# Mutating a minibinder against a DUF2000 domain-containing protein

The target was a DUF2000 domain-containing protein.

Target sequence: MARDNHHHDPHGGGAGNGNGAPARFDTKIAVLLREDLASWQRLNVTAFLVSGLGRERPEVIGEPYADAEGTPYLPMFRQPVLVFEGTEETLTAARSRALTRALPLAVFTSDLFATGNDHDNRAAVRAVPGNQLDLVGLALHGPRNAVDRVLKGAHMHP

Starting binder: PIYVSKFGWEILTNRILMELLAEEADEDDDDMEDEDYNAKLERLEARAEAILRQKYGIYSEDEL

Predicted starting complex, target first:
């Protein structure tokens, strides 16, 4: 193996898509949180939102892990989860933009902090027209430019 | 120079990209055709990457 560990590292994954563009992930996993959430809410909301993405977008999940003794561990996302925050208006607009572009969304509403089980969670969302949801979090996976357009007005979480 | 993983590069690039997008936000962005808006995104993302390299001395390990 020449020192060169190489010029053409065959990682295989770097289809950044643009001629002449730098290699990038072809898609983005994004979480958008309302900026007034407490720290524990941000953690919990993020975890809930991405669980649906992991199930419905299996291509973003990597292979299982193992340690040096071969003990297996569960797989995780194979690309970054980018976490943003924004105002109520930013989240409402993002929902609308994602729906216009037919991008699947996970949503988390403030009502879900007051419910005690999965059935009641779904009922709380079902009771409200989409344009009236009190959104505190969204998550989506899609082509990078489509995701960037959905996130207009958001900023990267600190 | 500092070299970061592809994961780190993506995270840092997006932070700067969002700042640049906020600076160039336009009320008419939602009316812009996808081709034109995608060109804006590509230009600003390239600028974000240039800022990482030129101002901060940060590079992706993929460039080694």
């Amino acid at each position: 193996m020449a020192r060169d560990n190489h010029h053409h590292d065959p990682h295989g994954g770097g289809a950044g898509n643009g001629n002449g563009a730098p290699a990038r992930f072809d898609t983005k996993i994004a979480v958008l949180l309302r900026e007034d959430l407490a720290s524990w809410q941000r953690l919990n909301v993020t975890a809930f939102l991405v669980s649906g993405l992991g199930r419905e977008r299996p291509e973003v999940i990597g292979e299982p892990y193992a340690d040096a003794e071969g003990t297996p561990y569960l797989p995780m996302f194979r690309q970054p989860v980018l976490v943003f925050e924004g105002t109520e208006e930013t989240l409402t607009a993002a929902r609308s933009r994602a729906l216009t572009r037919a991008l699947p969304l996970a949503v988390f509403t403030s009502d879900l902090f007051a419910t005690g089980n999965d059935h009641d969670n779904r009922a709380a969302v079902r009771a409200v027209p989409g344009n009236q949801l009190d959104l505190v979090g969204l998550a989506l996976h899609g082509p990078r430019n489509a995701v960037d357009r959905v996130l207009k007005g958001a900023h990267m979480h600190p | 120079p500092i070299y970061v993983s592809k994961f780190g590069w993506e995270i840092l690039t997006n932070r700067i990209l969002m700042e640049l997008l906020a600076e160039e936000a336009d009320e008419d962005d939602d009316d812009m055709e996808d081709e034109d808006y995608n060109a804006k995104l590509e230009r600003l993302e390239a600028r974000a990457e240039a800022i990482l390299r030129q101002k901060y001395g940060i590079y992706s390990e993929d460039e080694l």

All structures and binding outcomes here were computed rather than measured.

## The third helix and the start of the first

Step 1 paired D26T with N38D, and predicted binding paralleled that of the start, which remained the working design. D38 kept the asparagine's contact with target N145 and added a salt bridge to target R149. Position 26 lost its backbone hydrogen bond to target K152, and binder D29 lost its salt bridge to that lysine, so gains and losses may have cancelled.

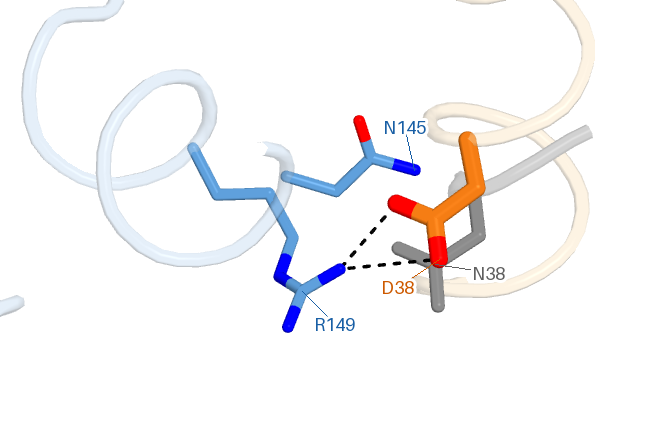
N38D beside target N145 and R149, with the old side chain gray, the new one orange and target residues blue. Each close-up shows one of several predicted models, with close polar atoms joined by dashes; the discussion ignores those that don't recur across predictions.

Step 2, F7N, gave a binder predicted to be equivalent, and it was not kept. The phenylalanine had rested against target F25, R78, Q79 and P80, while asparagine reached only the proline. The ring's broad contact apparently brought little net benefit.

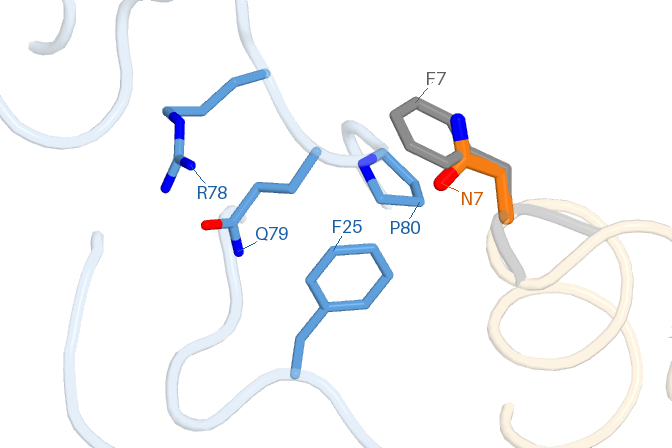
F7N with target F25, R78, Q79 and P80.

Step 3 combined E45Q and D62A, a pair computed to enhance affinity. E45 had formed salt bridges with target R24 and R144 but sat near the like charge of target D148. Neutral glutamine still lay against the first arginine and hydrogen-bonded to the second, plausibly without that repulsion. In a binder loop, A62 gained contact with target P22, so either mutation could have helped. Both entered the working design.

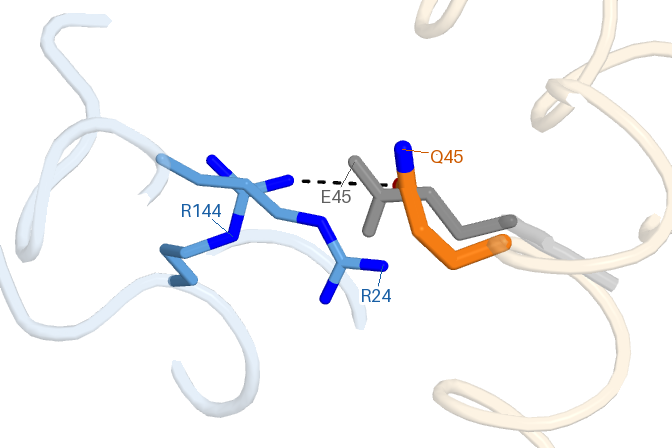
E45Q with target R24 and R144.

Step 4 tried E10W with Q45D, and the modelled grip was looser. Tryptophan spread over more of the target but gave up the salt bridge that E10 now made with target R144. Aspartate paired with target R24 and R144, yet returned an acid to the neighborhood of target D148. Either change could explain the loss.

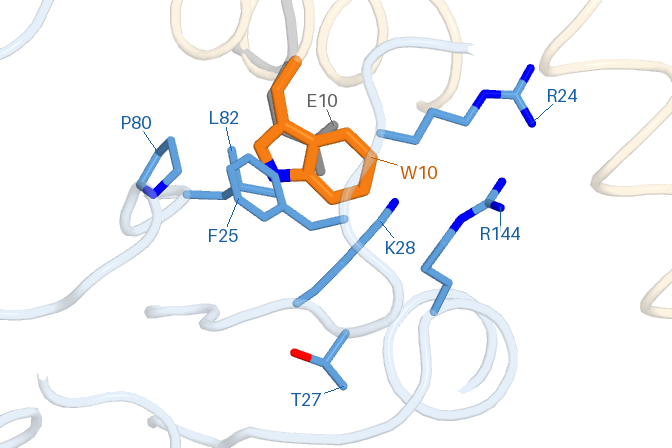
E10W among target R24, F25, K28, P80, L82 and R144.

In step 5, adding D34E and Q45L was expected to weaken binding. D34 had bridged target R101 and R149, whereas the longer glutamate held only the latter. Leucine stayed against target R24 but could not hydrogen-bond to target R144. Each mutation thus removed a polar link.

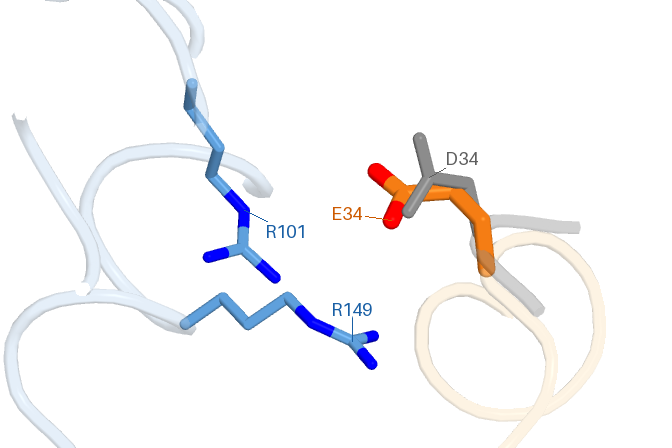
D34E with target R101 and R149.

Step 6 introduced D34P alone and produced a predicted loss in binding. Both salt bridges vanished, and proline only grazed target R149. This suggested that the aspartate's charge pairing mattered, although proline may also have disturbed the helix.

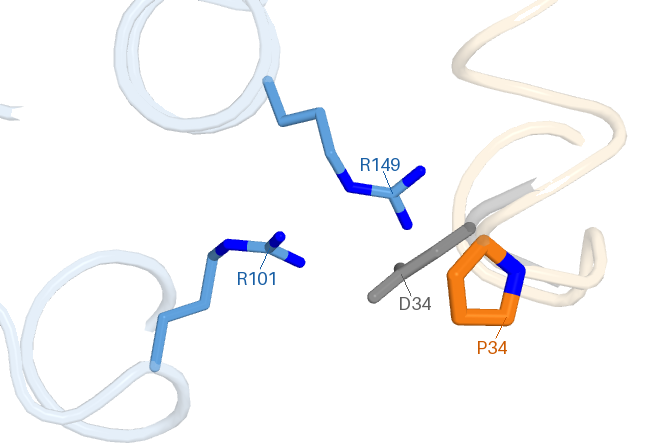
D34P with target R101 and R149.

The E42R and Q45R variant of step 7 was predicted to underperform the working design. Position 42 lost its salt bridge to target R24. R45 paired with target D148 but brought positive charge close to target K28 and R144, and binder E10 lost its bridge to that arginine. This largely basic patch seemed a poor home for more cations.

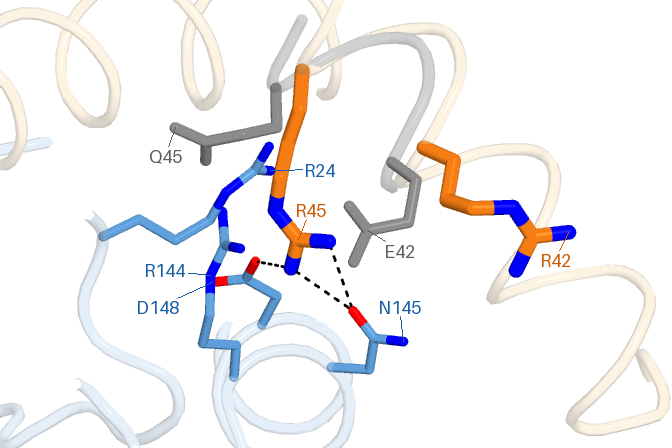
Q45R and E42R with target R24, R144, N145 and D148.

## Along the first helix and its neighbors

Step 8, M18Y, gave a far stronger predicted binder than the working design. Methionine had touched target F84, L151 and A154. Tyrosine kept the first two contacts and also leaned on target D148, forming a hydrogen bond with it. A nonpolar ring tipped with a hydroxyl probably suited this boundary between hydrophobic and charged surface. M18Y was carried forward.

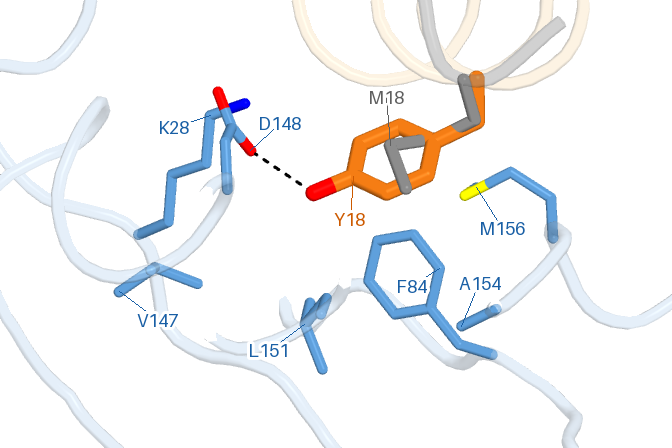
M18Y among target F84, D148, L151, A154 and M156.

Step 9, L17G, was computed to reduce affinity. Leucine had only brushed target K28 and D148, so its direct contacts explained little. With glycine, however, binder Q45 and E49 both lost contact with target R24. Glycine favors helices poorly, and the leucine may have helped hold the binder in shape.

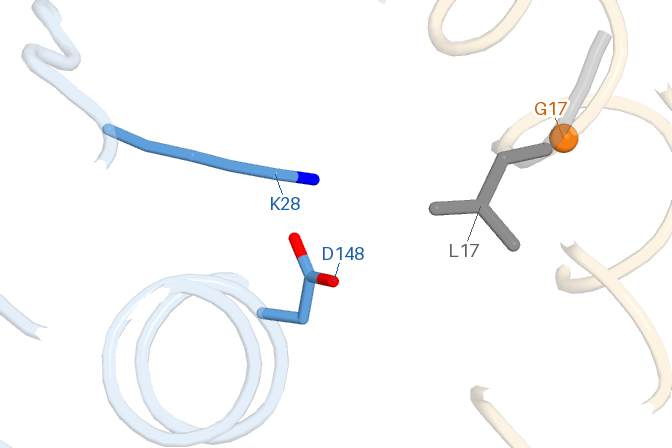
L17G with target K28 and D148.

Step 10 made R15H and Y18R, and the predicted grip loosened. Histidine stayed against target M156 but lost the hydrogen bond to the backbone of target H157. R18 formed a salt bridge with target D148 and hydrogen bonds to the target backbone, but gave up the ring's packing against target L151. The new polar links apparently did not repay the combined losses.

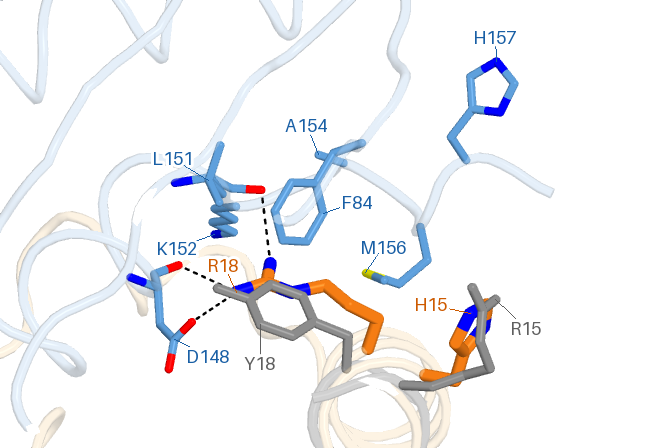
Y18R and R15H with target F84, D148, L151, M156 and H157.

In step 11, adding E10V was expected to make binding weaker. Valine preserved the contacts with target F25 and P80 but could not form the salt bridge to target R144, which also lost its hydrogen bond with binder Q45. Binder E42 picked up that arginine, seemingly without compensating. Together with step 4, this pointed to the value of an acid at position 10.

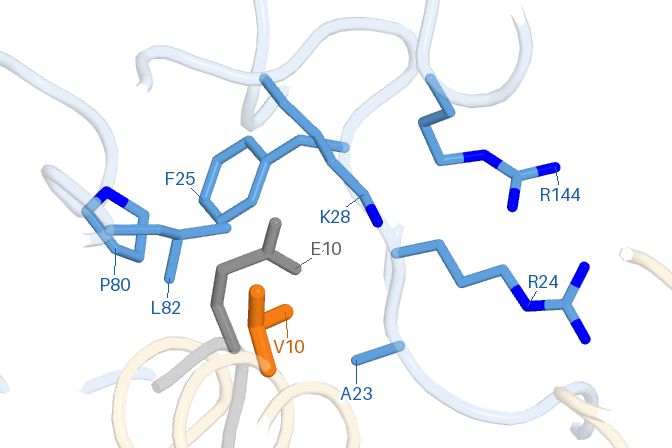
E10V near target F25, P80 and R144.

Step 12 introduced Q45M and E61V, producing a loss in computed binding. Position 61 had no lasting contact with the target in either form. Methionine, like leucine earlier, lay against target R24 without hydrogen-bonding to target R144, which again paired with binder E42 instead of E10. Position 45 was the likelier cause, though it was not tested alone.

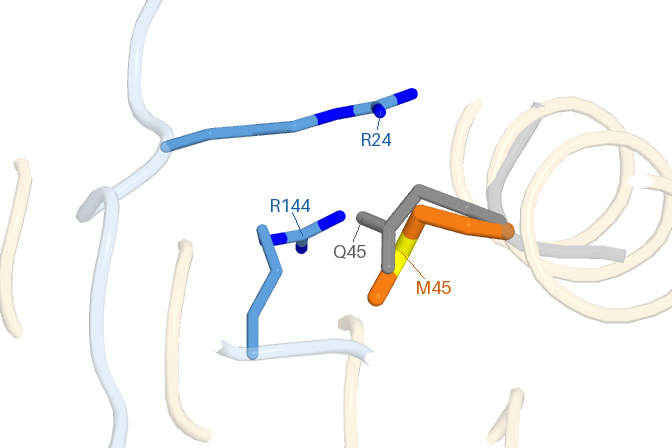
Q45M with target R24 and R144.

The L17E variant of step 13 was predicted to underperform the working design. Glutamate gained a salt bridge to target K28 but approached the like charge of target D148. Repulsion may have outweighed attraction, although the glycine result suggested that losing leucine was costly in itself.

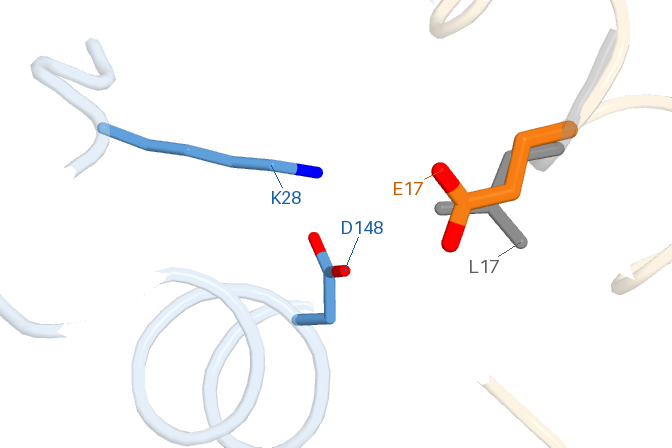
L17E with target K28 and D148.

## The second helix and the helices flanking it

Step 14 paired D30Y with R53W, giving a binder modelled as about equivalent, and neither was kept. Position 30 traded a salt bridge with target R97 for contact with target K152, while W53 only skimmed target H11. The binder also shifted on the target, making the individual effects hard to read.

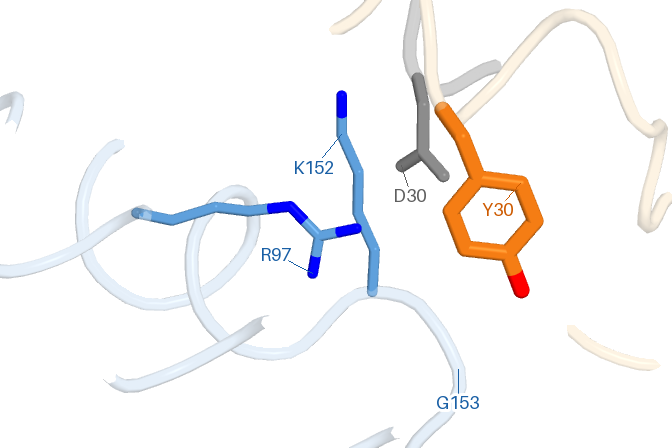
D30Y with target R97, K152 and G153, the old binder laid onto the new pose.

Step 15 brought F7N and N38D together, and the pair was computed to enhance affinity. As before, N7 touched only target P80, and D38 added a salt bridge to target R149. Binder K6 also gained a hydrogen bond to the backbone of target P22. Neither mutation had brought a gain earlier, but the working design had since changed and D26T was absent. The new polar links may have helped, though the contacts did not settle which mutation mattered. Both were carried forward.

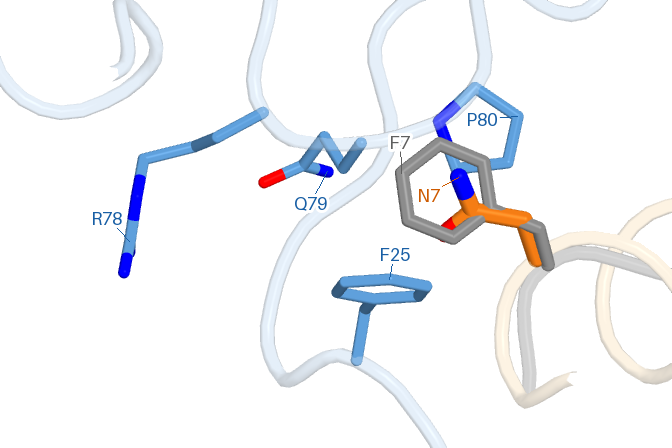
F7N with target F25, R78, Q79 and P80.

Step 16 tried L41P, and the modelled grip was looser than before. Leucine had lain against target N145 and D148, while proline kept only the asparagine. The binder shifted, and its Y37 lost contact with target K152. Lacking a backbone amide hydrogen, proline may have distorted the third helix.

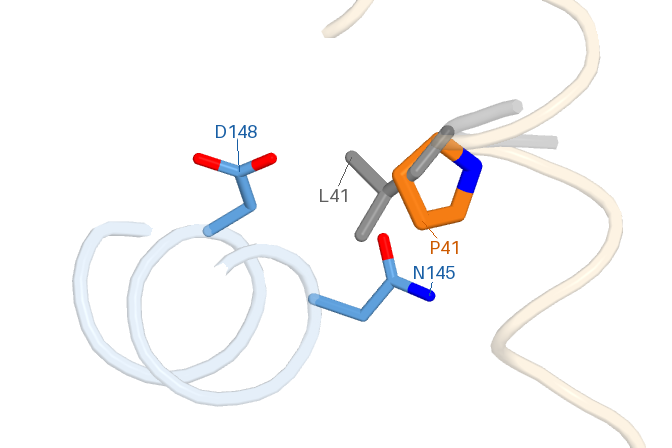
L41P with target N145 and D148.

## The whole interface

The best design came from step 15 and carried F7N, M18Y, N38D, E45Q and D62A. It was predicted to bind far better than the start, with a confidently modelled interface.

Final binder: PIYVSKNGWEILTNRILYELLAEEADEDDDDMEDEDYDAKLERLQARAEAILRQKYGIYSEAEL

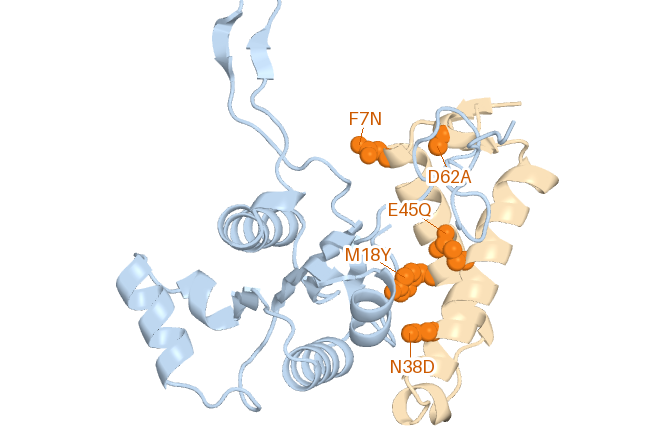
The final complex, with the target pale blue, the binder pale orange and side chains that differ from the start as orange spheres.

On the binder's first helix, the predictions favored tyrosine at 18, the clearest single gain, covering target F84 and L151 while hydrogen-bonding to target D148. They also favored glutamate at 10 for target R144, and leucine at 17 despite its slight contact. Binder N14 and R15 supplied hydrogen bonds, though neither was varied alone, and position 7 needed no aromatic ring.

On the third helix, the predictions favored acids facing the target's arginines: aspartate at 34 for target R101 and R149 and, on evidence from paired mutations, aspartate at 38 and glutamate at 42. Position 45, between opposite target charges, fared best with neutral, polar glutamine, although it always changed alongside another residue.

The changes to avoid, by these predictions, were proline at 34 or 41, glycine or glutamate at 17, extra positive charge beside target R24 and R144, and nonpolar replacements for the side chains that bonded to target R144.